The starting design is an antibody Fv modelled against Immunity protein 10, its heavy chain (HC) and light chain (LC) spread across the target's strands and acidic loops.

Target: MTDHHTYGTSTHTADELVRLVSDHLGLVFTERDSDYRGVYHLASSSNGRIEIQPNPIPGDDGEDDLYAPEHLAAQVLLLTTTPTPDPALHARLGSLEGLIHLNHETV

Starting design: VH: QVQLVQSGAEVKKPGASVKVSCKASGYTFTRSRINWVRQAPRQGLEWMGMIIPANGDTRYAQKFKDRVTMTRDTSTSTVYMELSSLRSEDTAVYYCARKRRAGIYRITVYWGQGTLVTVSS VL: DIVMTQTPLSLSVTPGQPASISCRSSESLVDHKGVNALYWYLHKPGQPPQLLIYLASNRESGVPDRFSGSGSGTDFTLKISRVEAEDVGVYYCMQNFDYPLTFGGGTKVEIK

A model of the two together, with the target as the first chain:
């Protein structure tokens, strides 16, 4: 069962969050870009992945789309995907100031 | 109605350059990325790169990055793709395409009519 | 770059028979919300590429229901339940998970 968590921040930019999480967890993020998500950052390992995703995505209709419209207040999202639950990861993420746990799903 | 109108077919010799234009109408030119895709007889469809007309930022596929330049002219709502040091394998139909986002998960694509570039000695 | 591997390279199909085309990516195309950034195109000479299927399984407007897409992650399939003469052309999968956007090598579909 794949384990998914969503965190959000309204106090960090995407670049700041990348730096904080990179330093805190010892991870290396790479920049990605696609038509439907815009620019986001990805850190992968054998234990799963973490994505840092700006919530606003520039839209053609004069307003930004939201990656997670259910979380309007979040400016930047931190998205985790692990093959099994990882309580240690989430304890460490929970210690980061300004990062709020928003959702947990098992698929 | 959204239209992308490309410049006409060209015949070039190896080593020359070609510059294909793509004039946009029917939407706000600066709001969408413009992609360039070519179709070569033996190589299929290839993404060459994209340009953001608002600021001129580009991304190029690695295969083309040393030979391709994409530019825009906001006053004429036109983007350009220039490919230098042409080879016979660059013979292809070149397409510009506007990708319009309609919500995060739906992307509508509007294509130019295509420009045949033939490279022959 | 995300490599897209497409099989077979060609199909020769009796009219009215099914066809199946496989596409495999070098990395997963599924996002955190379970959405797969995988697209199927049909290219006929003299025409721009025609989008058939977006996000792995959704038919584009005006595409006949004999076309269906399935798969997730790294393995995707396009099926044509009954091939008609108008379906002749070269089919491509494409990923939009990360630039550069990359296509499969194409599958030429012909009528016997």
């Amino acid at each position: 069962m794949t384990d998914h968590h969503t965190y959000g921040t309204s106090t960090h930019t995407a670049d700041e969050l990348v730096r904080l999480v990179s330093d805190h967890l010892g991870l290396v993020f790479t920049e990605r870009d696609s038509d439907y998500r815009g620019v986001y950052h990805l850190a992968s390992s054998s234990n799963g992945r973490i994505e840092i995703q700006p919530n606003p995505i520039p839209g053609d209709d004069g307003e930004d789309d939201l990656y997670a419209p259910e979380h309007l207040a979040a400016q930047v999202l931190l998205l985790t995907t692990t093959p099994t639950p990882d309580p240690a990861l989430h304890a460490r993420l929970g210690s980061l100031e300004g990062l709020i746990h928003l959702n947990h799903e098992t698929v | 109605q959204v239209q992308l109108v490309q410049s006409g077919a060209e015949v070039k010799k190896p080593g020359a350059s070609v510059k294909v234009s793509c004039k946009a109408s029917g939407y706000t030119f600066t709001r969408s990325r413009i992609n360039w895709v070519r179709q070569a007889p033996r190589q299929g469809l290839e993404w060459m790169g994209m340009i953001i007309p608002a600021n001129g930022d580009t991304r190029y596929a690695q295969k083309f990055k040393d030979r391709v330049t994409m530019t825009r002219d906001t006053s004429t709502s036109t983007v350009y793709m220039e490919l230098s040091s042409l080879r016979s394998e660059d013979t292809a139909v070149y397409y510009c395409a506007r990708k319009r986002r309609a919500g995060i998960y739906r992307i509508t694509v509007y294509w130019g009519q295509g420009t045949l570039v033939t490279v022959s000695s | 770059d995300i490599v897209m591997t497409q099989t077979p390279l060609s199909l020769s199909v009796t009219p009215g028979q099914p066809a199946s085309i496989s596409c495999r990516s070098s990395e997963s195309l599924v996002d955190h919300k379970g959405v797969n950034a995988l697209y199927w195109y049909l290219h006929k000479p003299g025409q721009p590429p025609q989008l058939l299927i977006y996000l792995a399984s959704n038919r584009e407007s005006g595409v006949p229901d004999r076309f269906s897409g399935s798969g997730s992650g790294t393995d995707f399939t396009l099926k044509i339940s009954r091939v008609e003469a108008e379906d002749v052309g070269v089919y491509y999968c494409m990923q939009n998970f990360d630039y550069p956007l990359t296509f499969g090598g194409g599958t030429k579909v012909e009528i016997k």

Numbering runs sequentially along each chain, and residues without an HC or LC label belong to the target. Basic HC side chains meet Asp33, Asp35, Asp60 and Asp65, while HC Ile104 rests against Tyr36, Ile57 and Tyr67. LC His32 reaches His4 and Leu79, and LC Tyr99 lies along Asp33 and Asp35. All structures and binding effects here are computed, and only experiments could confirm them.

What happens with HC Arg59Tyr, in CDR-H2?

Result: Predicted affinity holds level, so the start remains the working design. The arginine forms salt bridges with Glu31 and Asp33, whereas tyrosine finds no lasting partner. Those bridges appear dispensable.

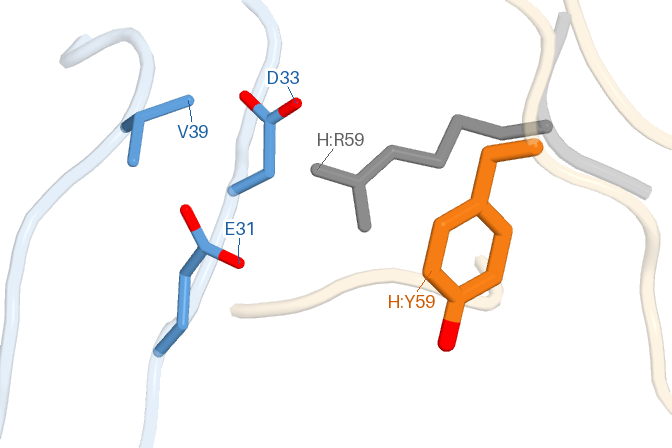
HC Arg59Tyr near Glu31 and Asp33, with the old side chain gray, the new one orange and target residues blue. Each close-up shows one of several predicted models, with close polar atoms joined by dashes; the text follows the consensus of the predictions, so the two can differ.

How does LC Lys33Met fare together with LC Tyr99Arg?

Result: Predicted affinity falls sharply, and the mutant is dropped. The lysine touched Tyr67 and Ala68 and paired with Glu70, while the tyrosine hydrogen-bonded to Asp35. The mutant cannot be placed reliably on the target, leaving no new contacts to interpret.

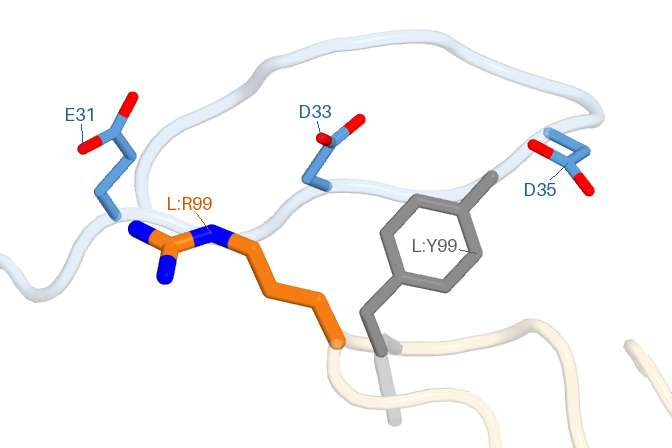
LC Tyr99Arg, shown with Glu31, Asp33 and Asp35.

What about HC Arg100Tyr, HC Gly103His, LC Glu27Asn and LC Asp31Gln?

Result: Predicted affinity falls, so none is kept. HC Tyr100 adds contact with Asp61, and HC His103 only grazes Asp65. LC Asn27 loses the Arg32 salt bridge, while LC Gln31 trades hydrogen bonds to Tyr36 and Tyr67 for simple contact with Tyr36. These polar losses may explain the decline.

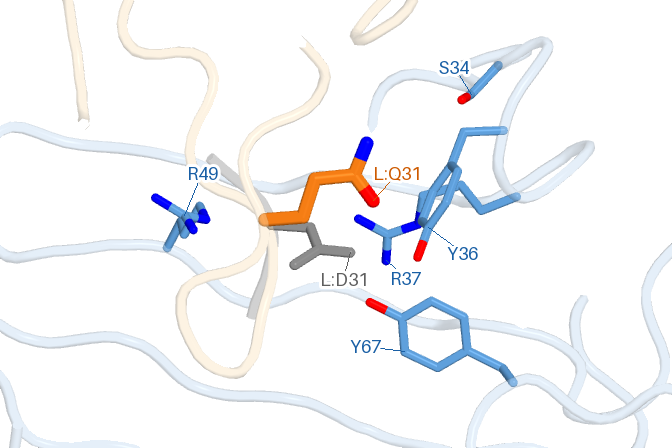
LC Asp31Gln among Tyr36, Arg49 and Tyr67.

What comes of pairing HC Tyr105Phe with LC Asn96Tyr?

Result: Little changes in predicted affinity, and the working design stands. HC Phe105 lets go of Tyr36, while LC Tyr96 settles against it in place of the asparagine's Asp35 contacts. One ring may be compensating for the other.

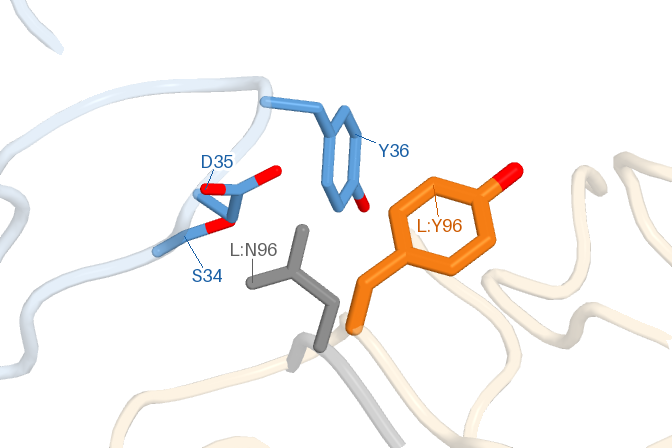
LC Asn96Tyr beside Ser34, Asp35 and Tyr36.

Where do HC Arg59His and LC His32Thr lead?

Result: Predicted affinity falls steeply, and both are discarded. HC His59 loses the bridges to Glu31 and Asp33, though tyrosine lost them harmlessly. Suspicion therefore turns to LC His32, which lay against His4 and Leu79 and bonded to the backbone of His5 and Thr80. The smaller threonine merely skims this patch.

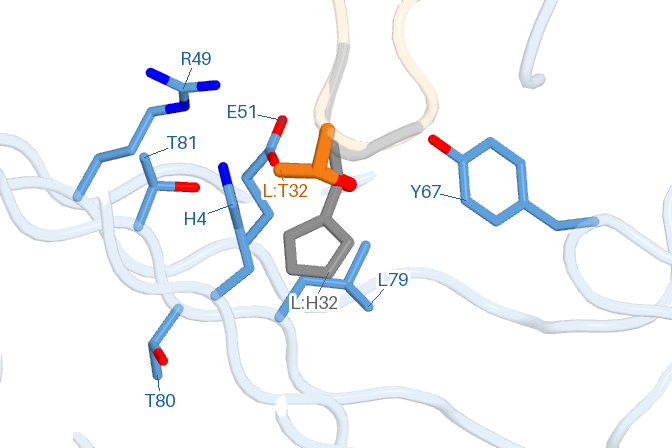
LC His32Thr, with His4, Leu79 and Thr80.

How do HC Ser32Lys, HC Gly103Tyr, HC Ile104Phe and LC Val30Asp play out?

Result: The mutant falls in predicted affinity and is set aside. HC Lys32 gains a bridge to Asp60, while HC Tyr103 and LC Asp30 contact much what their predecessors did. HC Phe104, however, exchanges Tyr36 and Ile57 for Leu66, and HC Lys99 loses its Asp35 bridge. The ring may fit less well than branched isoleucine.

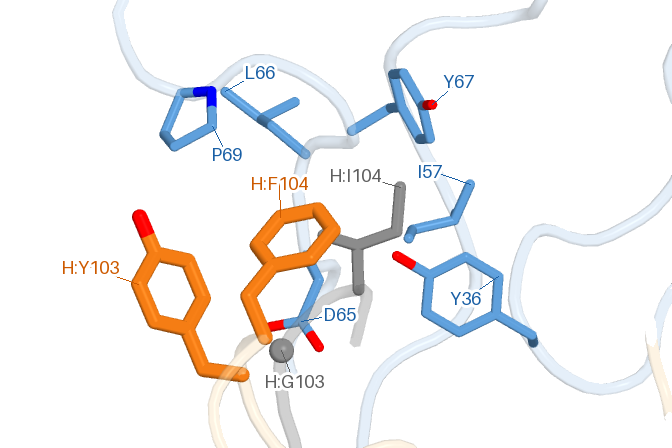
HC Ile104Phe and HC Gly103Tyr near Tyr36, Asp65 and Tyr67, with the old binder overlaid on the new pose.

What follows from HC Gly103His plus LC Phe97His?

Result: Predicted affinity stays about the same, and neither is adopted. HC His103 remains at the fringe by Asp65. LC His97 keeps the hydrogen bond to Tyr40, which uses the binder's backbone and so need not depend on the side chain.

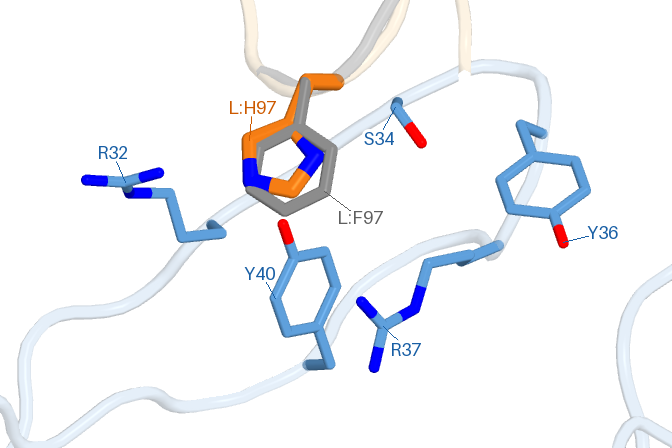
LC Phe97His near Ser34, Arg37 and Tyr40.

What do HC Arg31Ser and LC His32Phe do?

Result: Predicted affinity rises, and this becomes the working design. HC Ser31 bonds to the Asp60 backbone, where arginine leaned on Gly62. LC Phe32 gives up histidine's hydrogen bonds but stays against His4 and Leu79, plausibly a comfortable setting for a nonpolar ring. Either swap could be responsible.

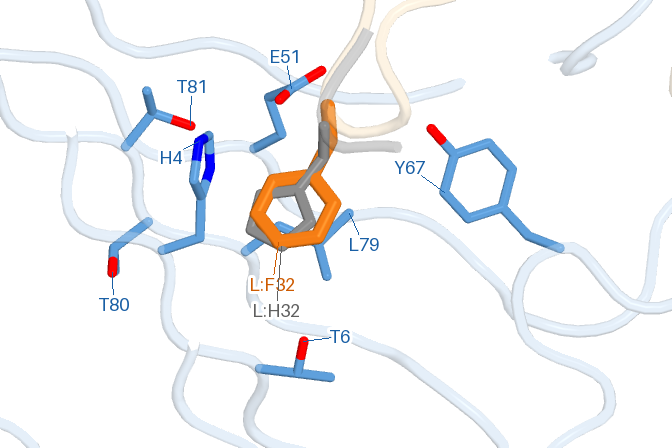
LC His32Phe beside His4, Thr6 and Leu79.

How does HC Arg101His, in CDR-H3, compare?

Result: The swap raises predicted affinity and is carried forward. Arginine touched Tyr36, Ile57, Pro58, Asp60 and Asp65, whereas histidine simply hydrogen-bonds to Asp60. Meanwhile HC Arg33 gains an Asp60 salt bridge as HC Ser31 and HC Ser32 release that residue, so the benefit may come from rearrangement.

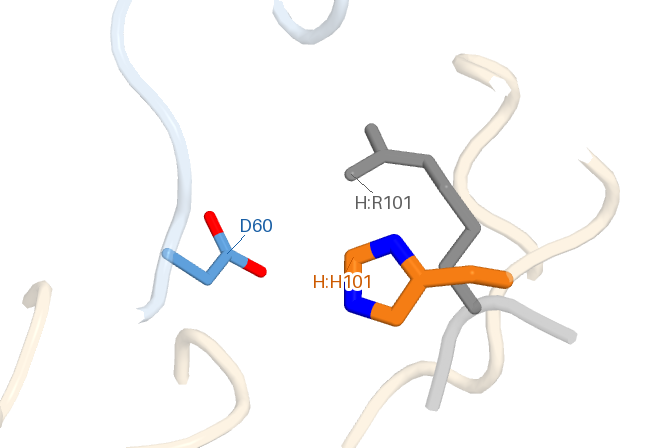
HC Arg101His by Asp60, with the old binder overlaid on the new pose.

What if LC Tyr99His joins LC Leu101Lys?

Result: There is a large fall in predicted affinity, and the working design is unchanged. LC Lys101 bridges to Asp35, but LC His99 loses tyrosine's contacts with Ser34 and Asp35, and HC Arg33 leaves Asp60. An extra charge pair apparently cannot make up for that.

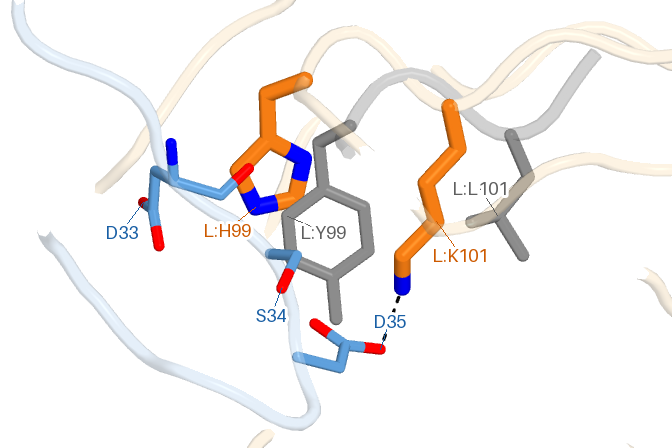
LC Tyr99His and LC Leu101Lys along Asp33, Ser34 and Asp35.

And HC Tyr105Met with LC Tyr99Lys?

Result: Predicted affinity falls, so both are left behind. LC Lys99 forms salt bridges with Asp33 and Asp35 but lacks the ring's snug contact with Ser34 and Asp35. HC Met105 loses Tyr36, the binder shifts, and HC Arg33 again leaves Asp60. Shape seems to matter alongside charge.

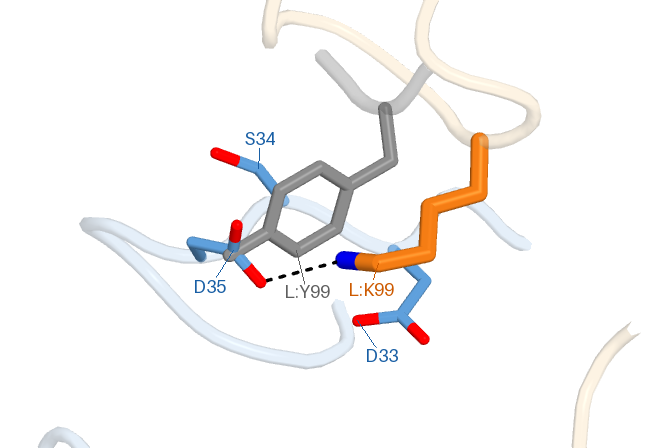
LC Tyr99Lys next to Asp33, Ser34 and Asp35.

What is the effect of HC Arg100Glu, HC His101Arg, LC Ala37Leu and LC Phe97Tyr?

Result: Predicted affinity rises, and all four enter the working design. The restored HC Arg101 now bridges both Asp60 and Asp65, suggesting that its value depends on its surroundings. LC Leu37 presses against Tyr36, which alanine hardly reached, and LC Tyr97 adds a hydrogen bond to Arg49. Neither side chain at HC 100 holds a stable contact.

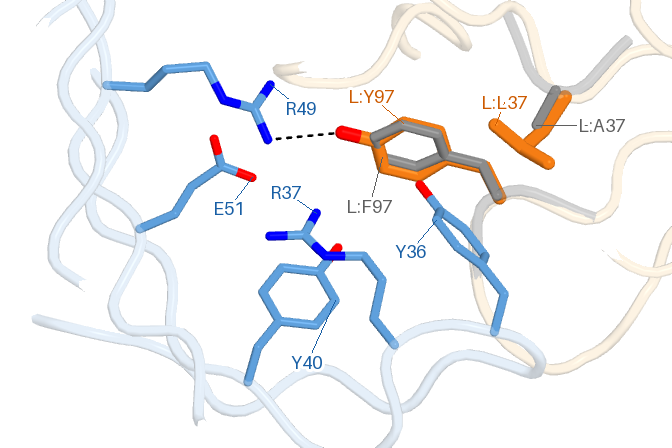
LC Phe97Tyr and LC Ala37Leu near Tyr36, Tyr40 and Arg49.

How does a mutant with HC Ile104Pro, LC Glu27Arg, LC Phe32Ile and LC Tyr99Ile do?

Result: Its predicted affinity falls a long way, and it is dropped. HC Pro104 loses Ile57 and Tyr67, LC Ile32 loses His4, and LC Ile99 loses Asp35. LC Arg27 puts a positive charge beside Arg32, where a salt bridge had been. Any of these could contribute.

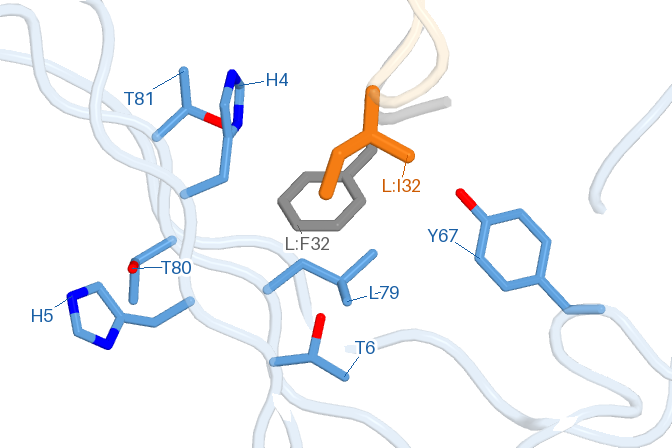
LC Phe32Ile with His4, Tyr67 and Leu79.

What does LC Tyr97Phe do alone?

Result: Predicted affinity is essentially unmoved, and tyrosine stays. Removing the hydroxyl breaks the Arg49 hydrogen bond but spares the backbone bond to Ser34. The earlier four-swap gain therefore probably arose among the other three swaps.

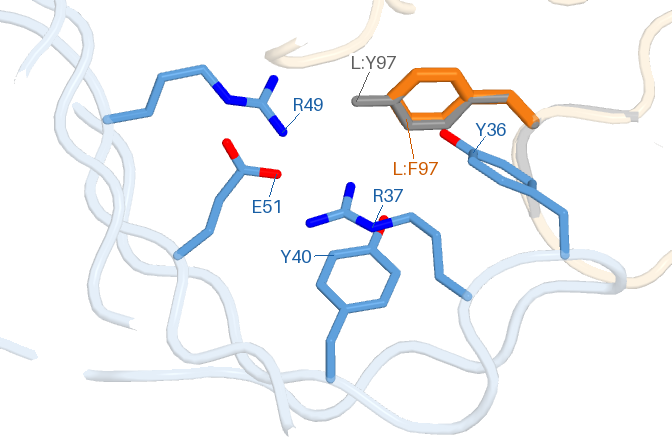
LC Tyr97Phe beside Tyr40 and Arg49.

What about HC Thr30Lys with HC Ser31Arg?

Result: No clear change in predicted affinity appears, and neither is kept. Old and new side chains only brush the loop at Asp60 and Asp61. That arginine can return harmlessly hints that LC Phe32 drove the earlier paired gain, although the surroundings now differ.

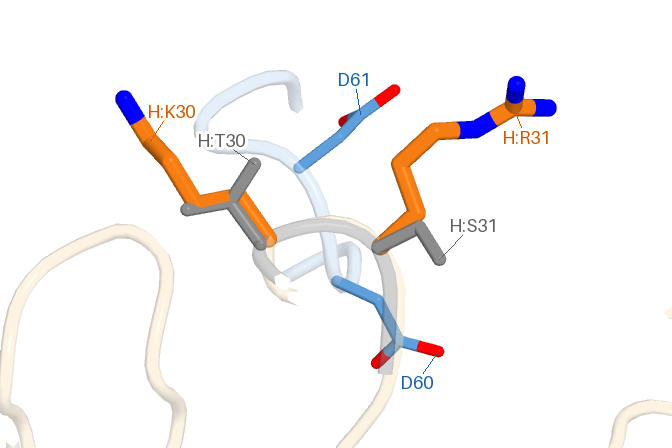
HC Thr30Lys and HC Ser31Arg near Asp60 and Asp61.

The best design overall carries HC Arg31Ser, HC Arg100Glu, LC His32Phe, LC Ala37Leu and LC Phe97Tyr, with HC 101 back at arginine. Its predicted affinity is far above that of the start, and its interface is modelled with confidence.

Final design: VH: QVQLVQSGAEVKKPGASVKVSCKASGYTFTSSRINWVRQAPRQGLEWMGMIIPANGDTRYAQKFKDRVTMTRDTSTSTVYMELSSLRSEDTAVYYCARKERAGIYRITVYWGQGTLVTVSS VL: DIVMTQTPLSLSVTPGQPASISCRSSESLVDFKGVNLLYWYLHKPGQPPQLLIYLASNRESGVPDRFSGSGSGTDFTLKISRVEAEDVGVYYCMQNYDYPLTFGGGTKVEIK

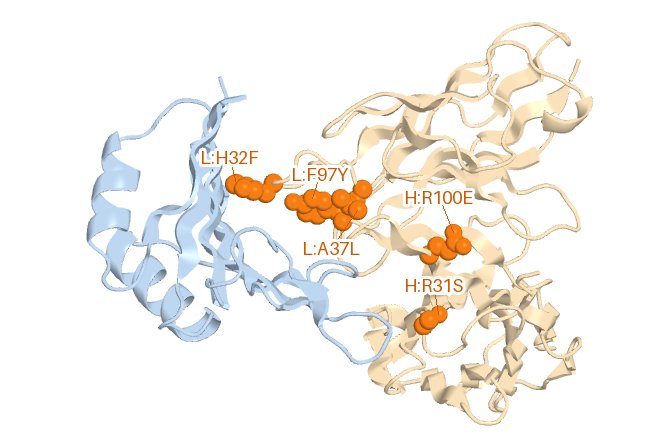
The final complex, with the target pale blue, the binder pale orange and side chains that differ from the start as orange spheres.

Against this target, the predictions favor positive side chains that actually reach the acidic loops: HC Arg33, HC Lys99, HC Arg101 and HC Arg106 together engage Asp35, Asp60 and Asp65. Histidine also serves at HC 101, depending on context. Target Arg32 takes acidic partners, LC Glu27 and LC Asp98.

They also favor an aromatic ring at LC 32 against His4 and Leu79, tyrosine at LC 99 along Asp33 to Asp35, and aliphatic side chains at HC 104 and LC 37 around Tyr36. These preferences are inferred from combined swaps. HC 59 and LC 97 appear more tolerant.

The predictions argue against replacing LC Tyr99, even with a positive residue, since every mutant that does so loses ground. Smaller nonaromatic residues at LC 32, phenylalanine or proline at HC 104, and removal of the acid at LC 27 also look best avoided, and positive charge that only skirts the interface brings no predicted gain.